Scientist: The target is 2,4-dihydroxyhept-2-ene-1,7-dioic acid aldolase from Rhodobacterales.

Target sequence: MLTASAYLETANGSKYLQQLCKHFAHKVPVEYDATSAKAAMPAGPATMQADENGLHMVVTAEDDATMKRAKFVFEDHLKKFAFREPFDSLDWTDGTAGEAAA

Starting minibinder: SYNNLSPEVKKIVKKSARDFVEFLKEDIEDGEVVEVSDEEFEILFGLLSGLLVNFGYPDIDLEALYEFFKEAMKEALKEQ

Co-folded model of the target and the binder:
């Protein structure tokens, strides 16, 4: 299981977390509150953590192709919800998984 | 017409429209009414269509989806 994380600096971290969760909940199981989330995304489990400084996101996937889709889905949807404070892209950091992917 | 859309899709679209109106209401004062610009509508459609295409409906009729979403948003805006 590959892992990647990203952080968006924003005062609206909780707002975006909750809207992303509400949106994805139409198609996948999601558990969330104002500051934390777990979503059973098709690519693998994803989580979010919000604080006053921003939104931390973690996605997982079984291979590189699926990981690219997992990143795209999160980034694309977040960009759309954040239309009033646009950003160009998320800076994803690849983490360790069962294969020590970075 | 949007007869090409399944009942499941129609249910998701109606709920999404209500959720989008609630999202937009978080930025306005109590008692004010949400209005959706043409630009905002296109962004919201992108969220909806992206969800459906990526999560089980890759061949969805986008024209039908767009027209049904317009009606769903109109109804959600009336409910506020």
């Amino acid at each position: 299981m590959l892992t990647a994380s990203a952080y968006l600096e924003t005062a609206n971290g909780s707002k975006y977390l909750q809207q992303l969760c509400k949106h994805f909940a139409h198609k996948v199981p999601v558990e969330y509150d104002a500051t934390s989330a777990k979503a059973a995304m098709p690519a693998g489990p994803a989580t979010m953590q919000a604080d006053e400084n921003g939104l931390h996101m973690v996605v997982t996937a079984e291979d590189d192709a699926t990981m690219k889709r997992a990143k795209f889905v999160f980034e694309d949807h977040l960009k759309k919800f954040a239309f009033r404070e646009p950003f160009d892209s998320l800076d994803w950091t690849d983490g360790t998984a069962g294969e020590a992917a970075a | 017409s949007y007869n090409n859309l399944s009942p499941e899709v129609k249910k998701i679209v109606k709920k999404s429209a209500r959720d989008f109106v609630e999202f937009l209401k978080e930025d306005i004062e109590d008692g004010e009414v949400v209005e959706v610009s043409d630009e905002e509508f296109e962004i919201l459609f992108g969220l909806l269509s992206g969800l459906l295409v990526n999560f089980g409906y890759p061949d969805i009729d986008l024209e039908a989806l767009y027209e049904f979403f317009k009606e769903a948003m109109k109804e959600a805006l009336k409910e506020q």

Colleague: Every structure and binding change here comes from a model's prediction, not from measurement.

Scientist: The first round makes the replacement F55→G in a binder loop. What happens?

Colleague: It is predicted to impair binding severely, so the starting sequence remains the working design. The phenylalanine ring nestles against the target's K27, V28, M41, P42 and V73. Glycine has no side chain to cover this largely nonpolar patch, and the binder can no longer be placed reliably.

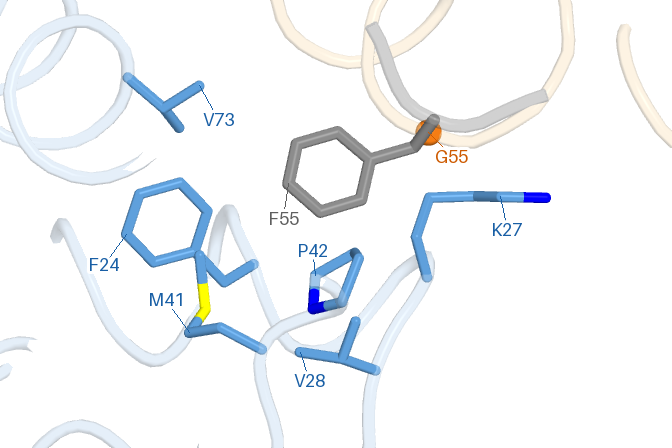
F55→G overlaid on the earlier pose, with the old side chain gray, the new residue orange, and target F24, K27, V28, M41, P42 and V73 blue. Each close-up shows one of several predicted models, with close polar atoms joined by dashes; some don't hold up in repeat predictions, and the text doesn't count them.

Scientist: What about K15→L in the binder's first helix?

Colleague: The calculation strongly favors it, and it joins the working design. Both side chains lie against target H26, but leucine may suit the ring better by offering nonpolar surface without a charge. The gain comes even though binder S16 loses its hydrogen bond to H26.

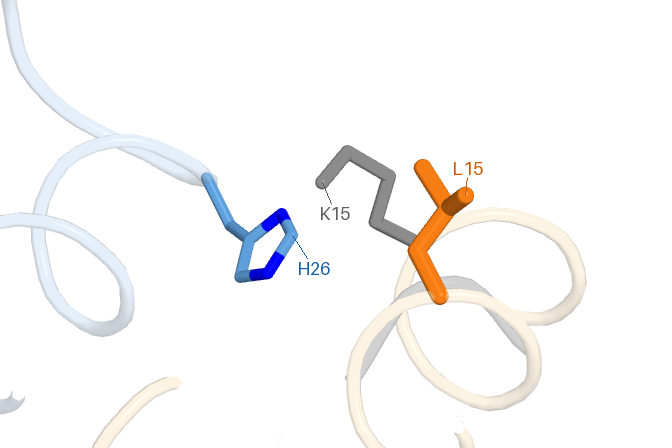
K15→L beside target H26.

Scientist: And R18→K, further along that helix?

Colleague: Predicted binding is essentially unchanged, so arginine stays. Both residues are positive, and neither keeps a lasting contact with the target.

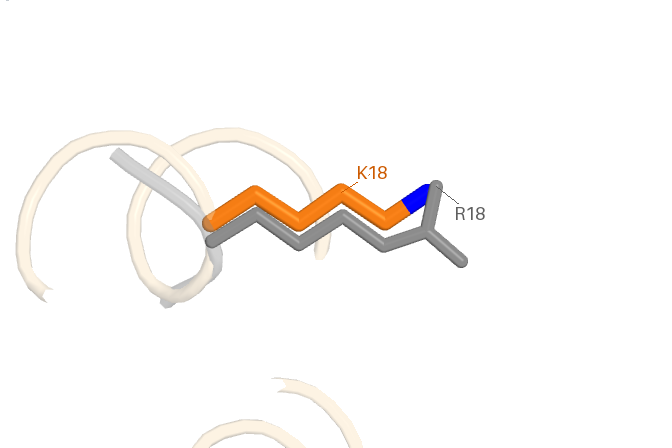
R18→K, with no target residue close enough to show.

Scientist: How does I43→Y fare in the second helix?

Colleague: It underperforms badly in silico and is dropped. Isoleucine touches target K80 and F83, whereas tyrosine keeps only F83, and binder F23 also loses contact with target K15. The larger ring probably fits this spot poorly.

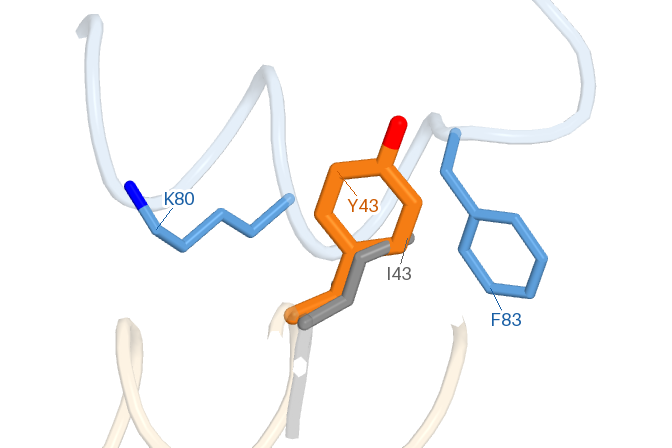
I43→Y with target K80 and F83.

Scientist: What does N3→P do in the loop near the binder's N-terminus?

Colleague: It is expected to help, and is carried forward. Neither residue engages the target, though a salt bridge appears between binder E22 and target K22. Proline might restrain the loop, but the contacts offer no direct explanation.

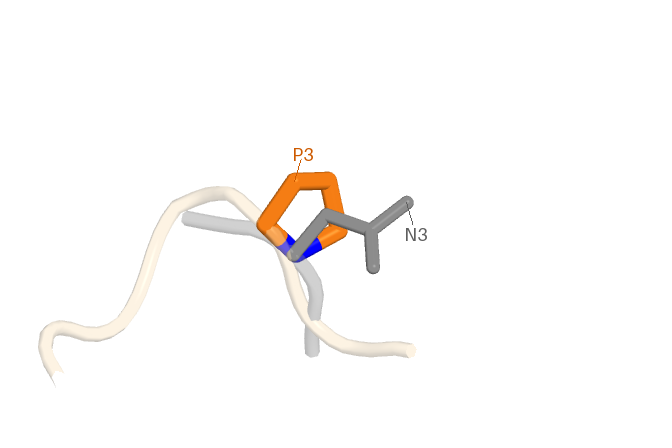
N3→P, with no target residue within drawing range.

Scientist: Suppose D19→N and E26→S come together in the first helix?

Colleague: The pair is computed to be highly unfavorable and is discarded. Binder D19 rests on target K22 and hydrogen-bonds to H26, while asparagine only grazes them. Binder E22 also loses its salt bridge. New hydrogen bonds, from binder S26 to target K15 and binder S16 to target H26, do not appear to compensate. Removing two negative charges near target lysines may be the cost, but neither replacement is tested alone.

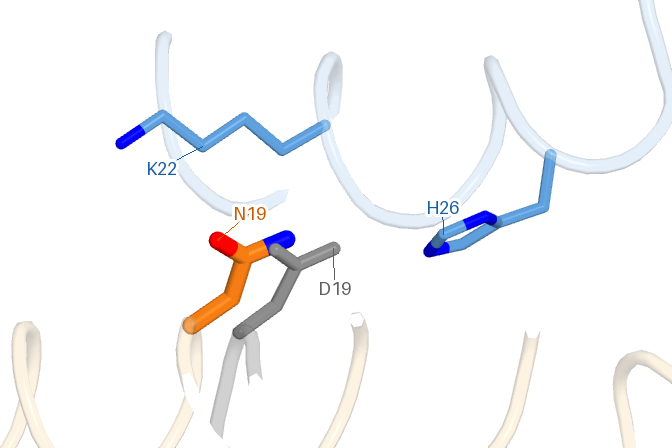
D19→N with target K22 and H26.

Scientist: Back in the loop, what about F55→D?

Colleague: It is heavily disfavored by the calculation, so phenylalanine stays. The ring's contacts, which here include target F24, give way to an uncertain binding arrangement. Burying a charged carboxylate in that greasy patch would probably be costly.

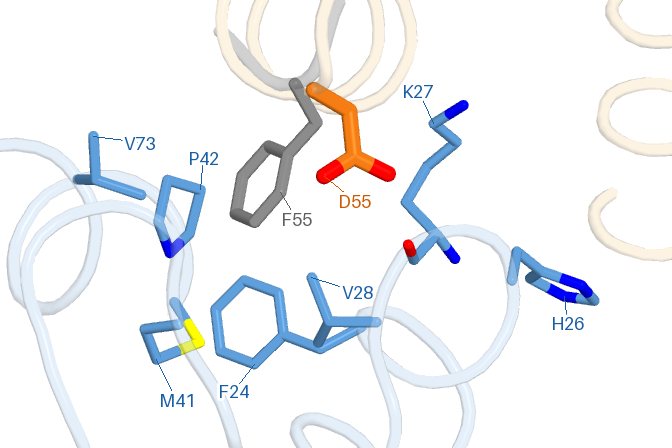
F55→D on the earlier pose, with target F24, H26, K27, V28, M41, P42 and V73.

Scientist: And V53→I in the second helix?

Colleague: It makes little computed difference and is not adopted. Neither side chain has a steady partner on the target. Binder F55 gains a backbone hydrogen bond to target K27, without evident benefit.

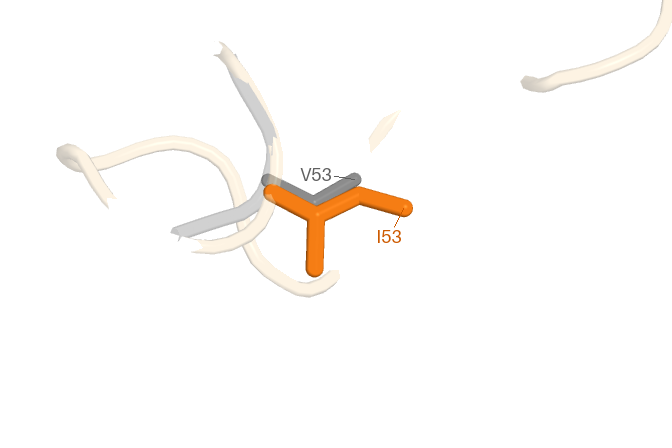
V53→I, with no target residue near enough to draw.

Scientist: This round combines L24→F in the first helix with E40→S, L47→R and L51→I in the second. The result?

Colleague: The set is expected to hurt greatly and is rejected. Beforehand, binder L24 brushes target F83, and binder E40 meets target F83 and R84. Binder L47 lies against target H77, K80 and F81, and binder L51 against target H23, F24 and K27. Afterward, no dependable complex emerges. Arginine beside target K80 could be repelled, but the blame cannot be assigned to one replacement.

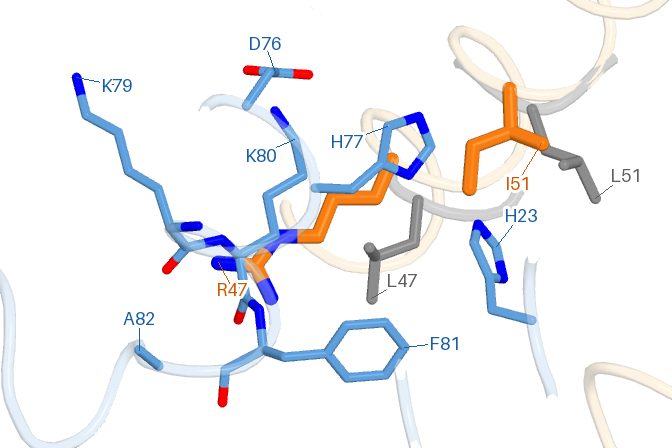
L47→R and L51→I on the earlier pose, with target H23, D76, H77, K79, K80, F81 and A82.

Scientist: What of E26→Q in the first helix, with Y57→H in a loop?

Colleague: Together they are predicted to improve binding, and both enter the working design. Binder H57 hydrogen-bonds to target K27, which tyrosine only skims. Binder position 26 stays at the fringe of target K15 and Q19, and binder E22 loses its salt bridge. The new bond may explain the gain, though its effect is not isolated.

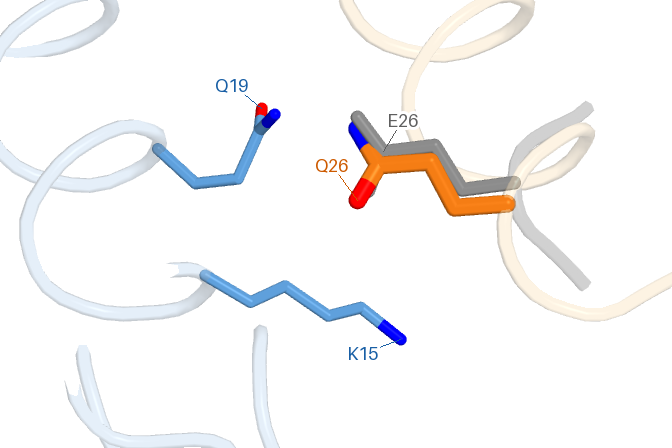
E26→Q with target K15 and Q19.

Scientist: How does the binder respond to L15→Q?

Colleague: It underperforms in silico, so leucine stays. Glutamine still touches target H26, but the hydrogen bond to that histidine shifts from binder D19 to S16, and binder N54 leaves target V73. With both lysine and glutamine trailing leucine, this position seems to prefer a nonpolar side chain.

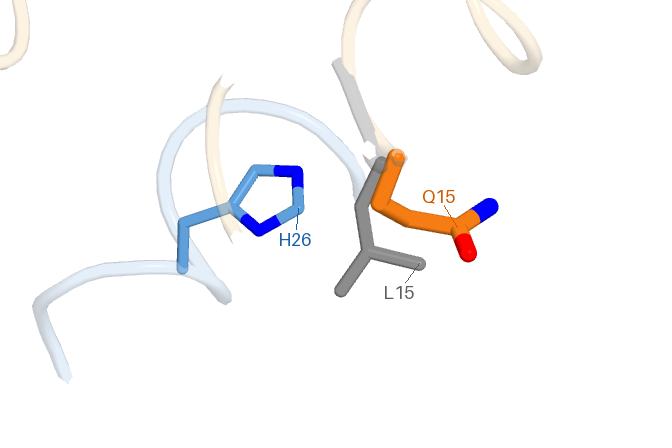
L15→Q beside target H26.

Scientist: And I12→Q with L51→H, one in each of the first two helices?

Colleague: The calculation strongly disfavors them, and neither is kept. Binder I12 normally leans on target H26, and binder L51 on target H23, F24 and K27. With both made polar, the binder has no clear placement, plausibly because nonpolar packing is lost at one or both sites.

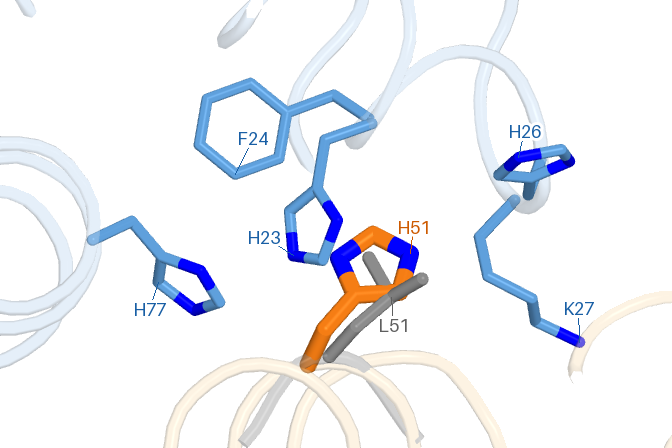
L51→H on the earlier pose, with target H23, F24, H26, K27 and H77.

Scientist: What about L51→Y alone?

Colleague: It is predicted to impair binding sharply and is set aside. Leucine's contacts with target H23, F24 and K27 give way to an unreliable arrangement. The space may be too tight for a bulky ring with a polar tip.

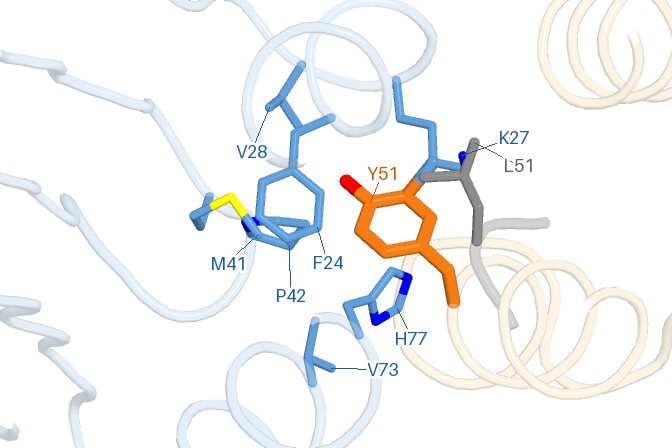
L51→Y with target F24, K27, V28, M41, P42, V73 and H77.

Scientist: In the first helix, what follows from S16→Q?

Colleague: It is computed to be very unfavorable, so serine remains. Serine hardly reaches target H26, whereas glutamine presses against it and hydrogen-bonds to target H23. These added contacts do not explain the loss, though the position may simply suit a small residue.

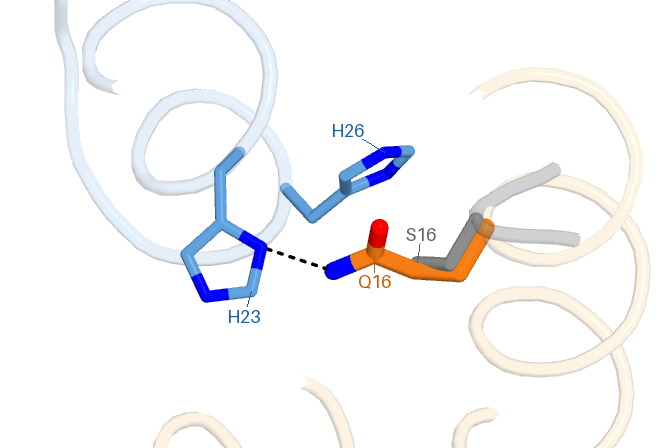
S16→Q with target H23 and H26.

Scientist: Now take E8→Q, L15→G and F23→Y in the first helix, plus F55→Y in the loop.

Colleague: That variant underperforms by a wide margin in silico and is dropped. Binder position 8 loses its salt bridge to target K27, and glycine gives up the contact with target H26. Binder Y23 retains its neighbors and adds a hydrogen bond to the backbone of target F81. Binder Y55 gains a backbone hydrogen bond to target K27 but loses F24, M41 and V73. Any of these losses could contribute.

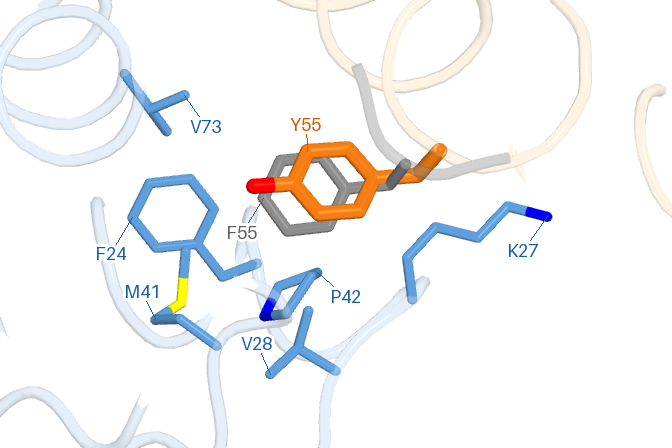
F55→Y with target F24, K27, V28, M41, P42 and V73.

Scientist: What does F55→M do by itself?

Colleague: It is expected to hurt badly, and the working design keeps phenylalanine. As with glycine and aspartate, no convincing complex forms. Methionine is nonpolar, so the patch around target M41 and V73 seems to need the ring's size and shape as well.

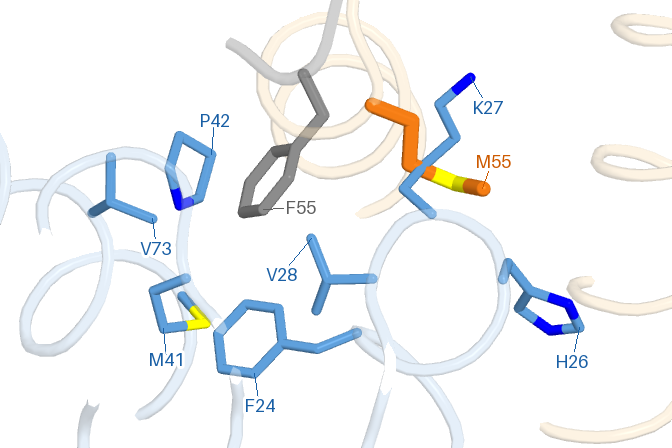
F55→M on the earlier pose, with target F24, H26, K27, V28, M41, P42 and V73.

Scientist: How about V33→K in a loop, with E40→V, G50→D and V53→I in the second helix?

Colleague: This combination outperforms the working design in silico and takes its place. Binder V40 keeps contact with target F83 but gives up the salt bridge to R84. Where glycine just skims target H77, binder D50 forms a salt bridge with target K80, although it sits near the like-charged D76. Binder positions 33 and 53 still make no lasting contact. The new bridge may help, but individual contributions are unresolved.

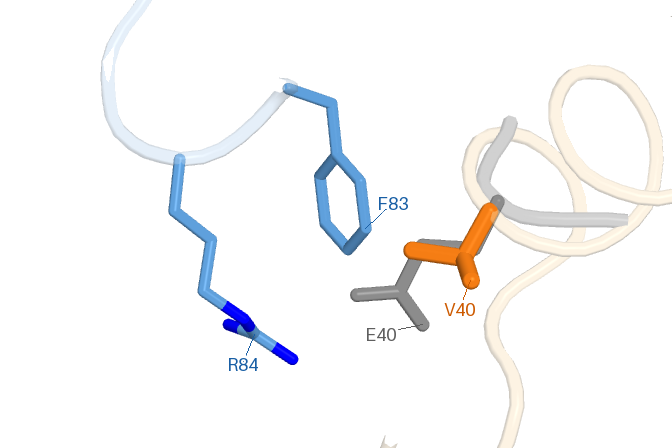
E40→V with target F83 and R84.

Scientist: And F20→H in the first helix, I28→L in a loop, D50→S in the second helix and E79→S in the third?

Colleague: They are disfavored by the calculation and not retained. Binder F20 sits against target F81, which histidine only brushes. Binder S50 trades the salt bridge with target K80 for a hydrogen bond to D76. Either change could matter, while the other two positions have no steady target contact before or after.

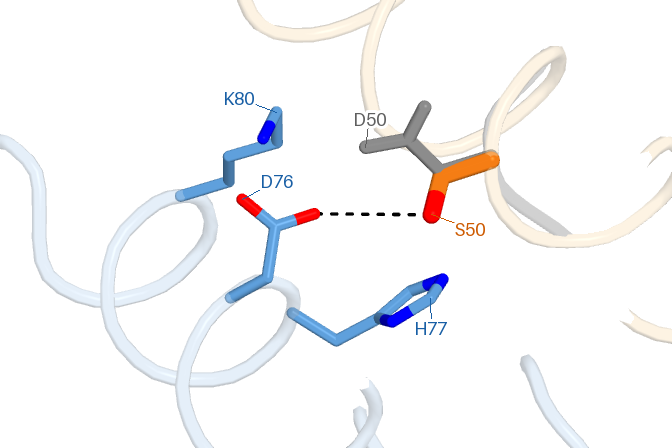
D50→S with target D76, H77 and K80.

Scientist: Which design comes out best overall?

Colleague: The one carrying N3→P, K15→L, E26→Q, V33→K, E40→V, G50→D, V53→I and Y57→H. It is predicted to bind far better than the start, with a confidently modelled interface.

Its sequence is: SYPNLSPEVKKIVKLSARDFVEFLKQDIEDGEKVEVSDEVFEILFGLLSDLLINFGHPDIDLEALYEFFKEAMKEALKEQ

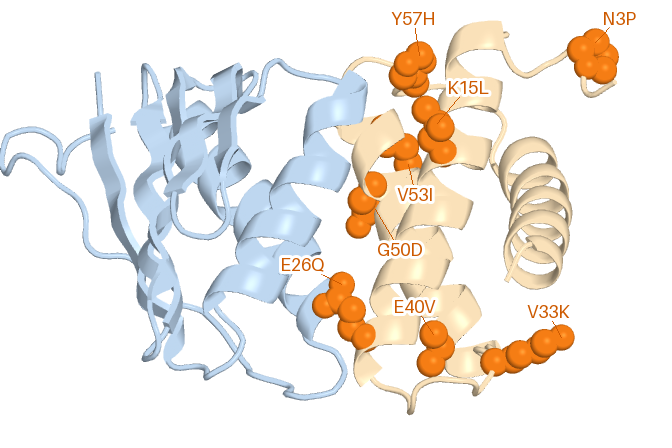
The final complex, with the target pale blue, the binder pale orange and side chains that differ from the start as orange spheres.

Scientist: So what does this target want from a binder?

Colleague: The predictions favor closely fitted nonpolar side chains. Single replacements support binder F55 on the patch around target M41 and V73, binder L51 beside target H23 and F24, binder I43 on target K80 and F83, and binder L15 on target H26. Binder I12, F20, F23 and L47 extend that surface, though they are changed only in combinations.

Around it, the favored design gives the target's positive residues acidic or polar partners: binder E8 and H57 for target K27, binder D27 for target K15 and R84, and binder D50 for target K80.

On the binder, the predictions argue against glycine, aspartate or methionine at 55, tyrosine at 43 or 51, lysine or glutamine at 15, glutamine at 16, and D19→N paired with E26→S. An extra hydrogen bond does not by itself mean better predicted binding.